The target is a DUF3783 domain-containing protein from an Oscillospiraceae bacterium, or possibly one domain of it. The binding site is a surface of helices and strands, and the binder is a nanobody of 123 residues, numbered sequentially along its chain.

Target sequence: MKSHIRTIVTPKILFYGIEPGSPKGQALAELCRAQNILWEEVPSHRLGDPLGLLAGLSGFSPSAAPWEKETPAREAMVFCGLEEKTVRQLLSKMTQQSLQVELKAVMTAHNQKWPFGALLGELEKEHLALHQK

Starting nanobody: QVQLVESGGGLVQAGGSLRLSCAASGSINGINIMGWYRQAPGKERELVAAIYDDGSTNYADSVKGRFTISRDNAKNTVYLQMNSLKPEDTAVYYCNFKLLYLRGGRWRDEEYWGKGTPVTVSS

Predicted starting complex, target first:
């Protein structure tokens, strides 16, 4: 008998480390607007919040404690609920405009439970391993 | 891993034409950008032309109207048609592939270069 009610993810991009008022932030915002993609900057005080909360999924709560680990310094984008083709189109446009963001991740069933800062830490660690030889 | 094989270079008189080809072999996932760069002696490597996933193109000002980039996605091959060649076009031409792909919940980018094909345009 039973149907399953699924949480509907509103597609959006979470940016980190890119000032919204900067030339780069404005250019990225314009690309998102041109493709009807919602976006927001994640402030440092929300690094402890679960990625799922920041993406607008139900069933997540704000962190009870502030982020106490090292503050991530590298720019990042996290794609939440976007189709792969849409992401490819956006990344292609970014390349055409010489806009580079080194850390780029997709929200998954596994990582949506992670504190945002922990996700960024794992991306940084892997980035260094791939680019430090 | 990806290997690039370039062909079509050589010696040509000014006003002539050449067509460069570059085919990718190996494990290919998510090729996003294909392009040609060139490097003349004593100069920095410069972009000549690029073609993107959506079919859009970018050309250096010095080659607009004379060079045409195209791609065959089924063959992972990029072409550069060079018409009305000038002595200033003399350089080693390198193909460049940029792969943007999703792995383990992360978008990654990798870049590959061909070994280069010399083009000499005599006056």
């Amino acid at each position: 008998m039973k149907s399953h009610i699924r949480t509907i993810v509103t597609p959006k991009i979470l940016f980190y480390g890119i000032e919204p008022g900067s030339p780069k932030g404005q250019a990225l915002a314009e690309l998102c607007r041109a493709q009807n993609i919602l976006w927001e900057e994640v402030p440092s005080h929300r690094l402890g919040d679960p990625l799922g909360l920041l993406a607008g999924l139900s069933g997540f709560s704000p962190s009870a404690a502030p982020w106490e680990k090292e503050t991530p310094a590298r720019e990042a984008m996290v794609f939440c609920g976007l189709e792969e083709k849409t992401v490819r189109q956006l990344l292609s446009k970014m390349t055409q405009q010489s806009l580079q963001v080194e850390l780029k991740a997709v929200m998954t069933a596994h990582n949506q439970k992670w504190p945002f800062g922990a996700l960024l830490g794992e991306l940084e660690k892997e980035h260094l391993a791939l680019h430090q030889k | 891993q990806v290997q690039l094989v370039e062909s079509g270079g050589g010696l040509v008189q000014a006003g002539g034409s050449l067509r460069l080809s570059c085919a990718a072999s190996g494990s290919i996932n998510g090729i996003n950008i294909m392009g040609w760069y060139r490097q003349a002696p004593g100069k920095e490597r410069e972009l000549v032309a690029a073609i993107y996933d959506d079919g859009s193109t970018n050309y250096a000002d010095s080659v607009k109207g004379r060079f045409t980039i195209s791609r065959d996605n089924a063959k992972n091959t990029v072409y550069l048609q060079m018409n009305s060649l000038k002595p200033e076009d003399t350089a080693v031409y390198y193909c460049n592939f940029k792969l943007l792909y999703l792995r383990g919940g992360r978008w990654r980018d990798e870049e590959y270069w061909g070994k280069g094909t010399p083009v000499t345009v005599s006056s």

Every structure and binding outcome here is computed rather than measured. Each variant is built on and compared with the best design so far, called the reference. Changes are always to the nanobody, and the target's residues are labelled as such.

In CDR3, L100 packs against target L91 and makes a backbone hydrogen bond to target R88. Does the L100→D variant bind less well than the reference?

Prediction: Yes, much less well. No reliable binding pose emerges, probably because a charged carboxylate is a poor partner for a hydrophobic leucine.

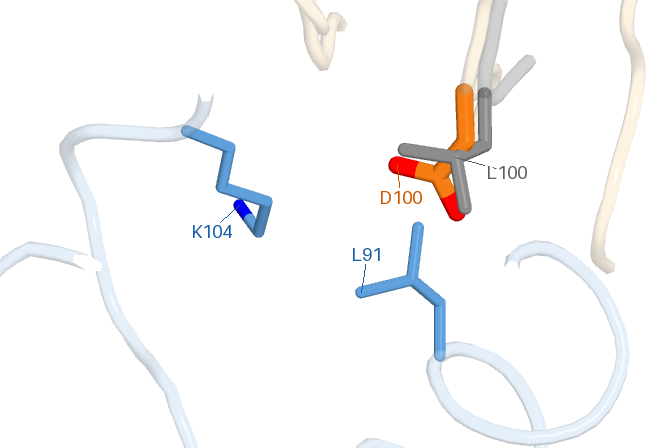
L100→D beside target L91 and K104, with the old side chain gray, the new one orange and target residues blue. The close-ups each come from a single predicted structure, whose polar contacts are dashed; the text counts only contacts that most of the models share.

D54, in CDR2, grazes target K93 and Q96, while L100 rests on target L91. Is D54→S together with L100→A affinity-enhancing, affinity-reducing or neutral?

Prediction: Strongly affinity-reducing, with no dependable pose. Alanine may be too small to cover target L91, though the two changes cannot be judged separately.

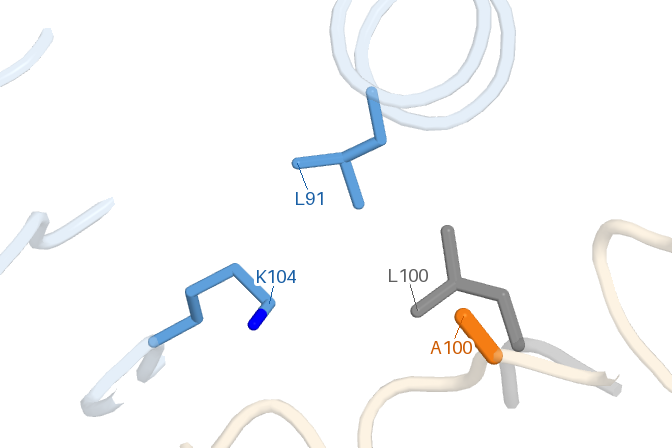
L100→A near target L91 and K104, with the variant overlaid on the earlier design's pose.

Y52, in CDR2, lies against target Q96. A colleague thinks the Y52→L variant binds more poorly. Do you agree?

Prediction: Yes, it binds more poorly, and its placement is uncertain. A flat aromatic ring may support the glutamine better than a branched leucine does.

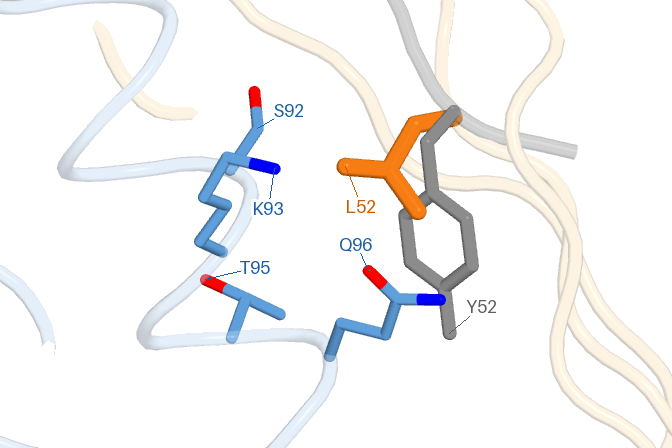
Y52→L with target S92, K93, T95 and Q96.

W107, in CDR3, nestles among target F79, E84, V87, R88, L91 and K104, and hydrogen-bonds backbone to backbone with that lysine. Would W107→K make a stronger or weaker candidate?

Prediction: Much weaker. The model finds no convincing pose. Lysine probably cannot fill this largely hydrophobic pocket, and it brings positive charge near target R88 and K104.

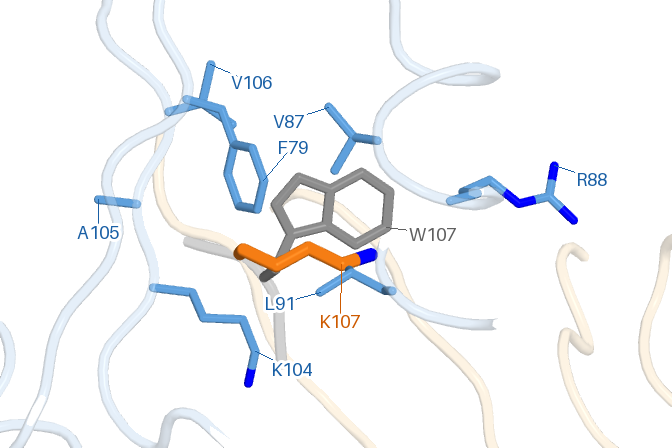
W107→K with target F79, V87, R88, L91, K104, A105 and V106.

R106, in CDR3, packs against target L123 and E126, hydrogen-bonding to the former's backbone and forming a salt bridge with the latter. Does R106→L bind less well?

Prediction: Yes, less well, and without a well-defined pose. Leucine offers hydrophobic surface but neither polar interaction, which likely explains the loss.

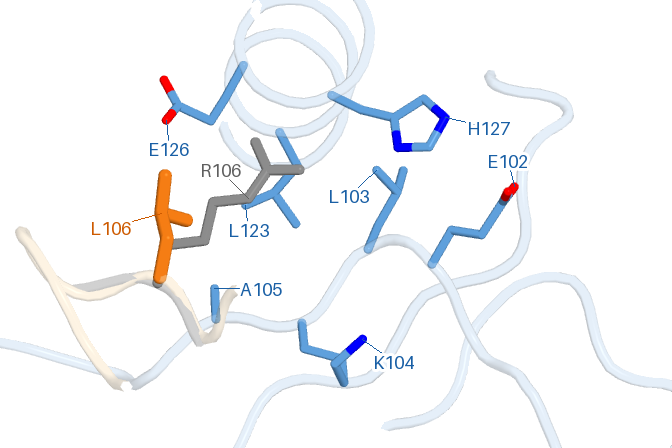
R106→L with target E102, L103, K104, A105, L123, E126 and H127.

D53, in CDR2, only brushes target R88, and E111, in CDR3, has no lasting target contact. How would you classify the effect of D53→E with E111→D?

Prediction: Affinity-enhancing, and both changes enter the reference. E53 packs against target R88 and forms a salt bridge with it, while D111 still makes no lasting contact. Glutamate's longer reach is the likely explanation, although neither change is tried alone.

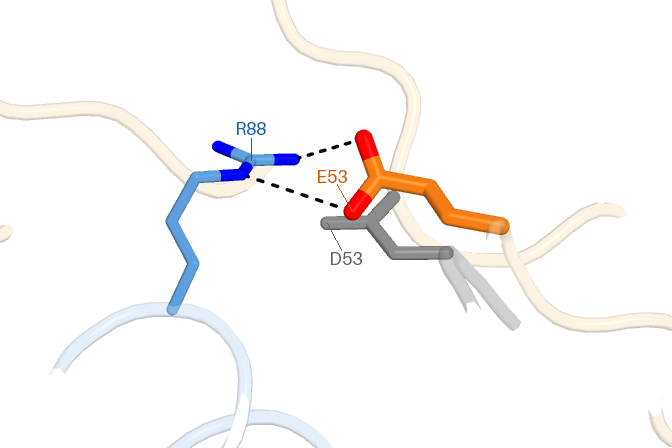
D53→E beside target R88.

G30, in CDR1, makes glancing contact with target R88. Is a colleague right to expect poorer binding from G30→D?

Prediction: No, it binds more strongly, and the change is kept. D30 makes a backbone hydrogen bond to target R88. Its negative charge may also suit the arginine's surroundings, though no salt bridge appears.

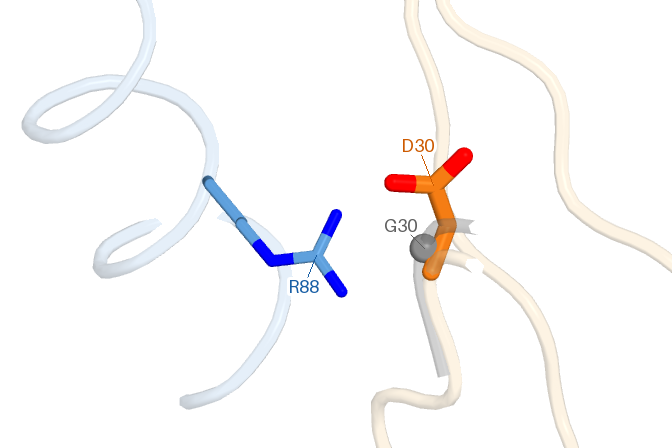
G30→D beside target R88.

S56, in CDR2, lies just within reach of target Q96. Would S56→N be a stronger or weaker candidate?

Prediction: Stronger, so it becomes the reference. N56 hydrogen-bonds to target Q96, and nanobody D54 now does too. The longer amide side chain seems to complete a polar network around the glutamine.

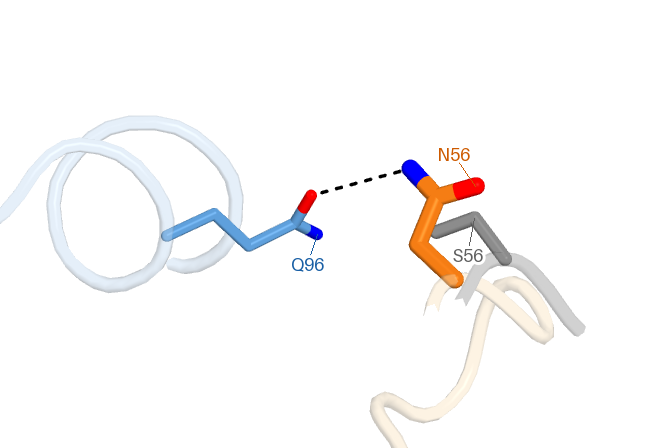
S56→N beside target Q96.

G105, in CDR3, shares a backbone hydrogen bond with target V106. Does G105→Y bind less well than the reference?

Prediction: Yes, less well. Y105 keeps that bond and adds packing against target W114, L119 and L123. However, nanobody R106 trades packing on target A105 for packing on target E126, and nanobody N32 stops packing against target S92. The ring may shift the binder enough to outweigh its added contacts.

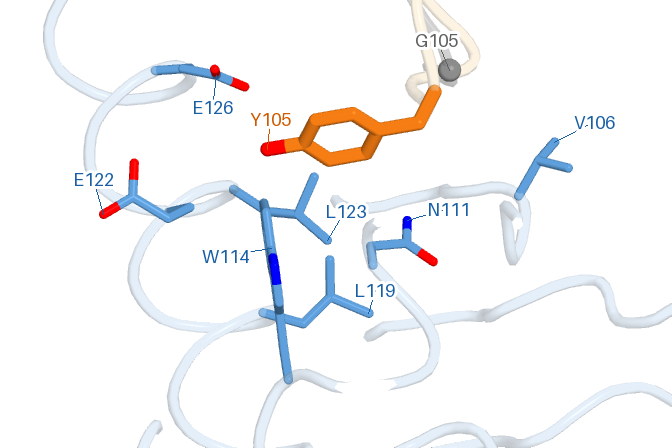
G105→Y with target V106, N111, W114, L119, E122, L123 and E126.

R106 currently packs against target A105 and L123 and forms a salt bridge with target E126, while R108 skims target E126 and L130. Is R106→F with R108→V enhancing, reducing or neutral for affinity?

Prediction: Affinity-reducing. F106 packs against target A105, L123 and E126, and V108 against target L130, but the salt bridge disappears, as does nanobody N32's packing on target S92. The changes are not separated, but together with R106→L they suggest that target E126 favors a positive partner.

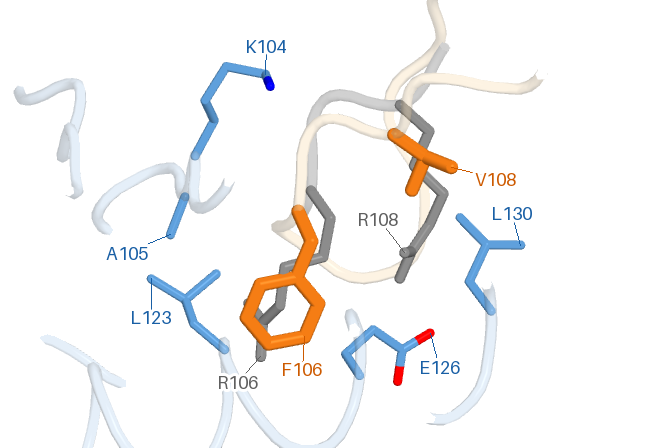
R106→F and R108→V with target K104, A105, L123, E126 and L130.

D54 now hydrogen-bonds to target Q96. Your colleague suspects that D54→N binds more poorly. What is your view?

Prediction: It does bind more poorly. Although similar in size to aspartate, N54 holds no stable target contact. The negative charge may matter, with target K93 nearby.

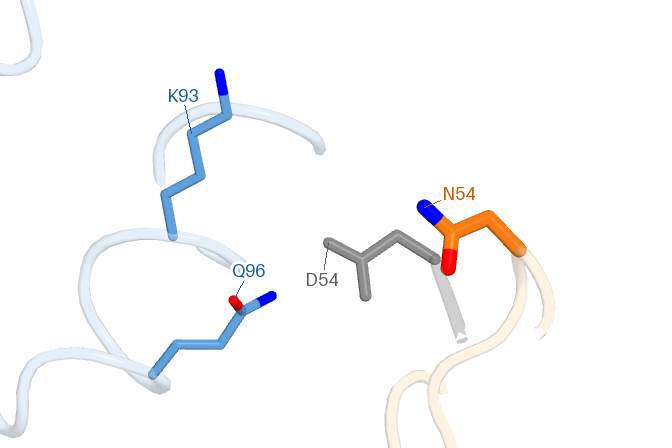
D54→N with target K93 and Q96.

In the present reference, L100 packs against both target R88 and L91 and keeps its backbone bond to the arginine. Would L100→D be stronger or weaker in this setting?

Prediction: Much weaker, again with no trustworthy pose. The gains elsewhere apparently cannot offset placing a charge against target L91.

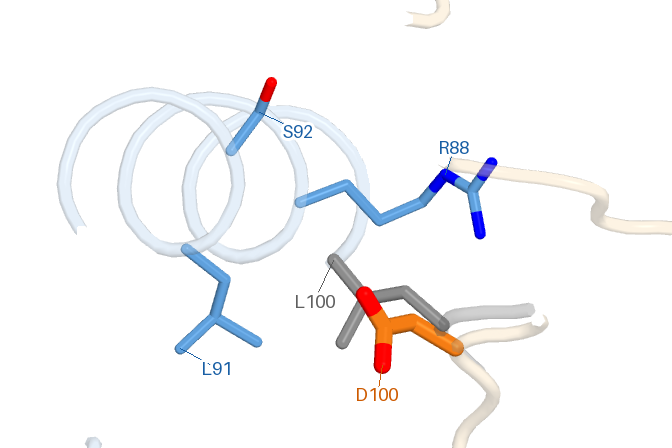
L100→D with target R88, L91 and S92.

D54→H puts an imidazole ring in place of the aspartate bonded to target Q96. Does this variant bind less well?

Prediction: Yes, less well. H54 makes no persistent contact, and nanobody N32 loses its packing on target S92. As with asparagine, polarity alone seems unable to replace the carboxylate.

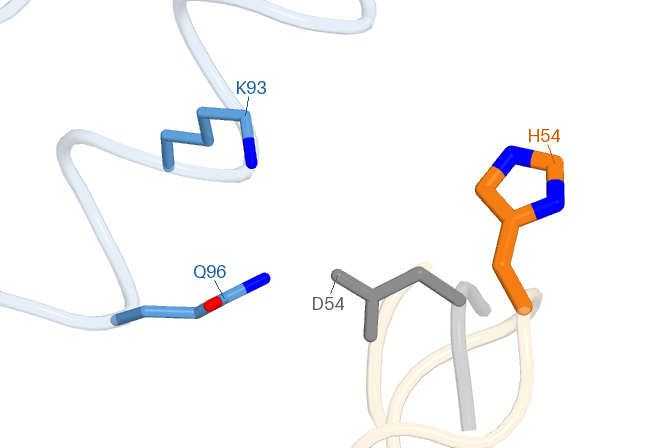
D54→H with target K93 and Q96.

N32, in CDR1, packs against and hydrogen-bonds to target S92, while Y52 rests on target Q96. How would you classify N32→Y combined with Y52→L?

Prediction: Strongly affinity-reducing. Y32 packs against target S92 and T95 and hydrogen-bonds to the threonine, and L52 still touches target Q96. Yet nanobody D54 and N56 both lose their hydrogen bonds to that glutamine, a plausible cause. Y52→L was unfavorable alone in the starting design, but each change's share here is unknown.

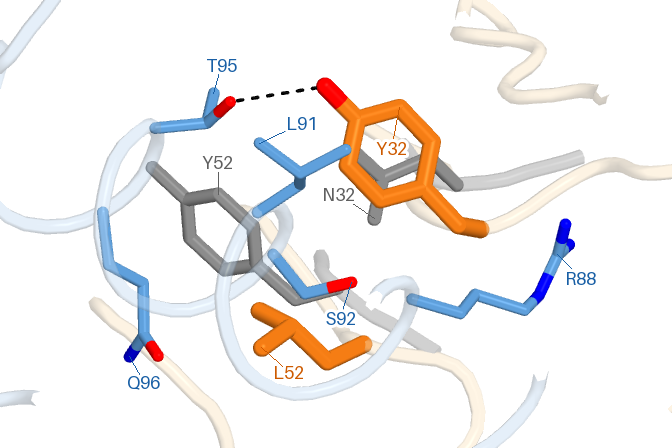
N32→Y and Y52→L with target R88, L91, S92, T95 and Q96.

D54→F swaps the aspartate bonded to target Q96 for a nonpolar ring. Would you side with a colleague who expects poorer binding?

Prediction: Binding is indeed poorer. F54 packs against target Q89 instead, which apparently does not repay the lost hydrogen bond and charge.

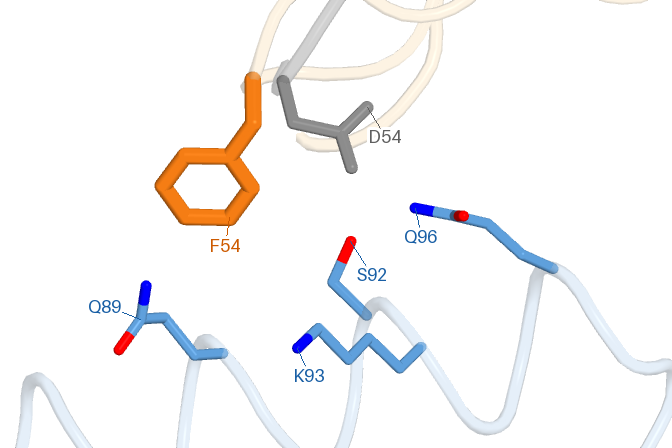
D54→F with target Q89, S92, K93 and Q96.

L100→T puts a smaller, polar side chain where leucine packs against target R88 and L91. Is this a stronger or weaker candidate?

Prediction: Weaker. T100 retains the backbone bond to target R88 and the contact with target L91, but no longer packs against the arginine. Leucine's size and hydrophobicity both seem useful.

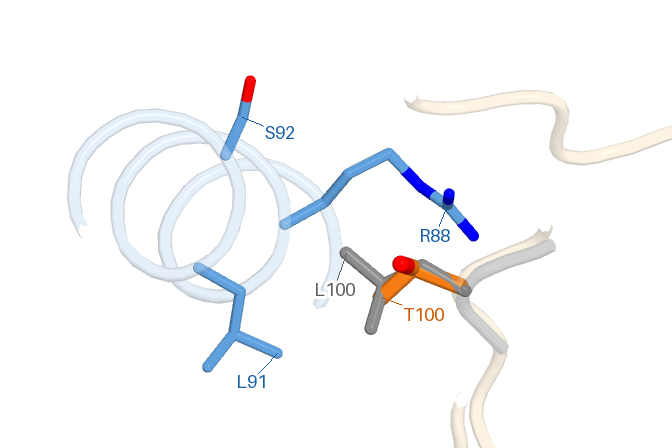
L100→T with target R88, L91 and S92.

I33, in CDR1, packs against target T95. Does I33→S bind less well than the reference?

Prediction: No, it binds better, and the change is carried forward. S33 has no steady target contact, but nanobody N32 gains a hydrogen bond to target T95, and nanobody N58 gains one to the backbone of target Q96. Removing bulk may let these neighbors settle closer.

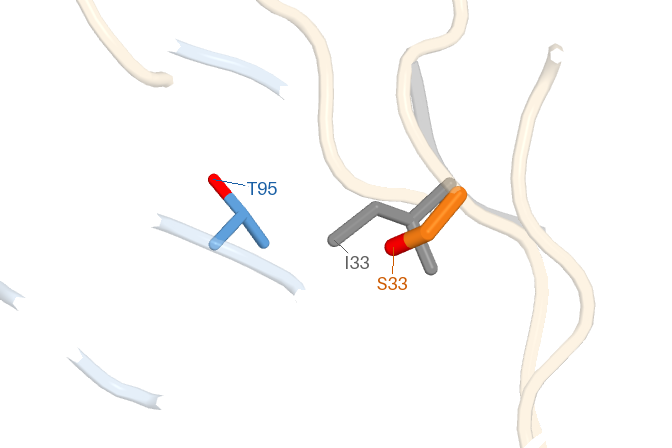
I33→S beside target T95.

W107 still fills the pocket of target F79, E84, V87, R88, L91 and K104. Is W107→Q affinity-enhancing, affinity-reducing or neutral?

Prediction: Strongly affinity-reducing. Q107 packs against only target L91 and K104, hydrogen-bonding to the latter. Nanobody L102 picks up target V87, and nanobody R106 shifts its packing from target A105 to E126. Like lysine, glutamine probably lacks the broad hydrophobic face this pocket favors.

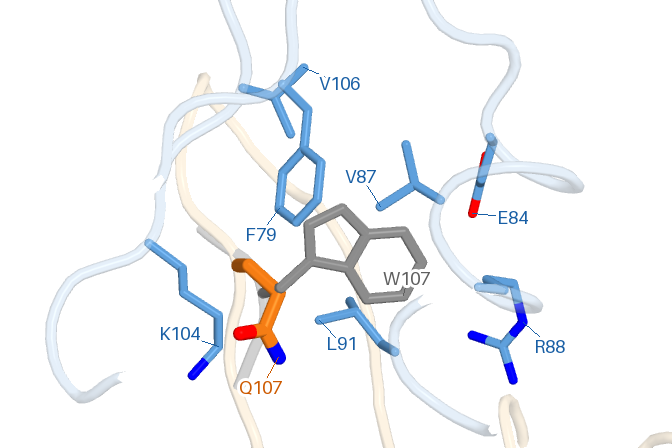
W107→Q with target F79, E84, V87, R88, L91, K104 and V106.

The best design overall carries G30→D, I33→S, D53→E, S56→N and E111→D. It is predicted to bind much better than the starting nanobody, and its interface is modelled with confidence.

Final nanobody: QVQLVESGGGLVQAGGSLRLSCAASGSINDINSMGWYRQAPGKERELVAAIYEDGNTNYADSVKGRFTISRDNAKNTVYLQMNSLKPEDTAVYYCNFKLLYLRGGRWRDEDYWGKGTPVTVSS

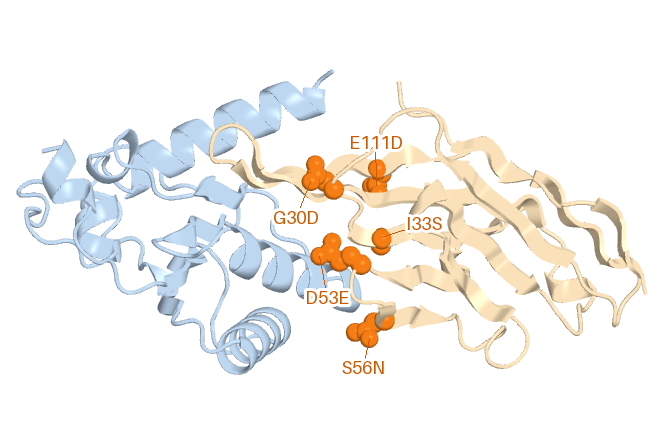
The final complex, with the target pale blue, the nanobody pale orange and side chains that differ from the start as orange spheres.

The predictions favor a hydrophobic core in CDR3, with W107 in the pocket around target F79, V87 and L91, and L100 against target R88 and L91. Beside this core, they favor a small G105, whose backbone pairs with target V106, and a positive R106 facing target E126. Nanobody R108 also forms a salt bridge with target E126, and nanobody D109 with target K104, though neither is tested alone.

Around target R88, the favored residues are acidic: E53 for a salt bridge and D30 with its backbone bond. Along target S92, K93, T95 and Q96, the model prefers an aromatic Y52, a negative D54 that ends up paired with target K93, and hydrogen bonds from N32, N56 and N58, with a small residue at nanobody position 33.

The predictions argue against polar or charged replacements at nanobody positions 100 and 107, removing the charge at 54 or 106, and adding bulk that gains contacts of its own while disturbing those of its neighbors.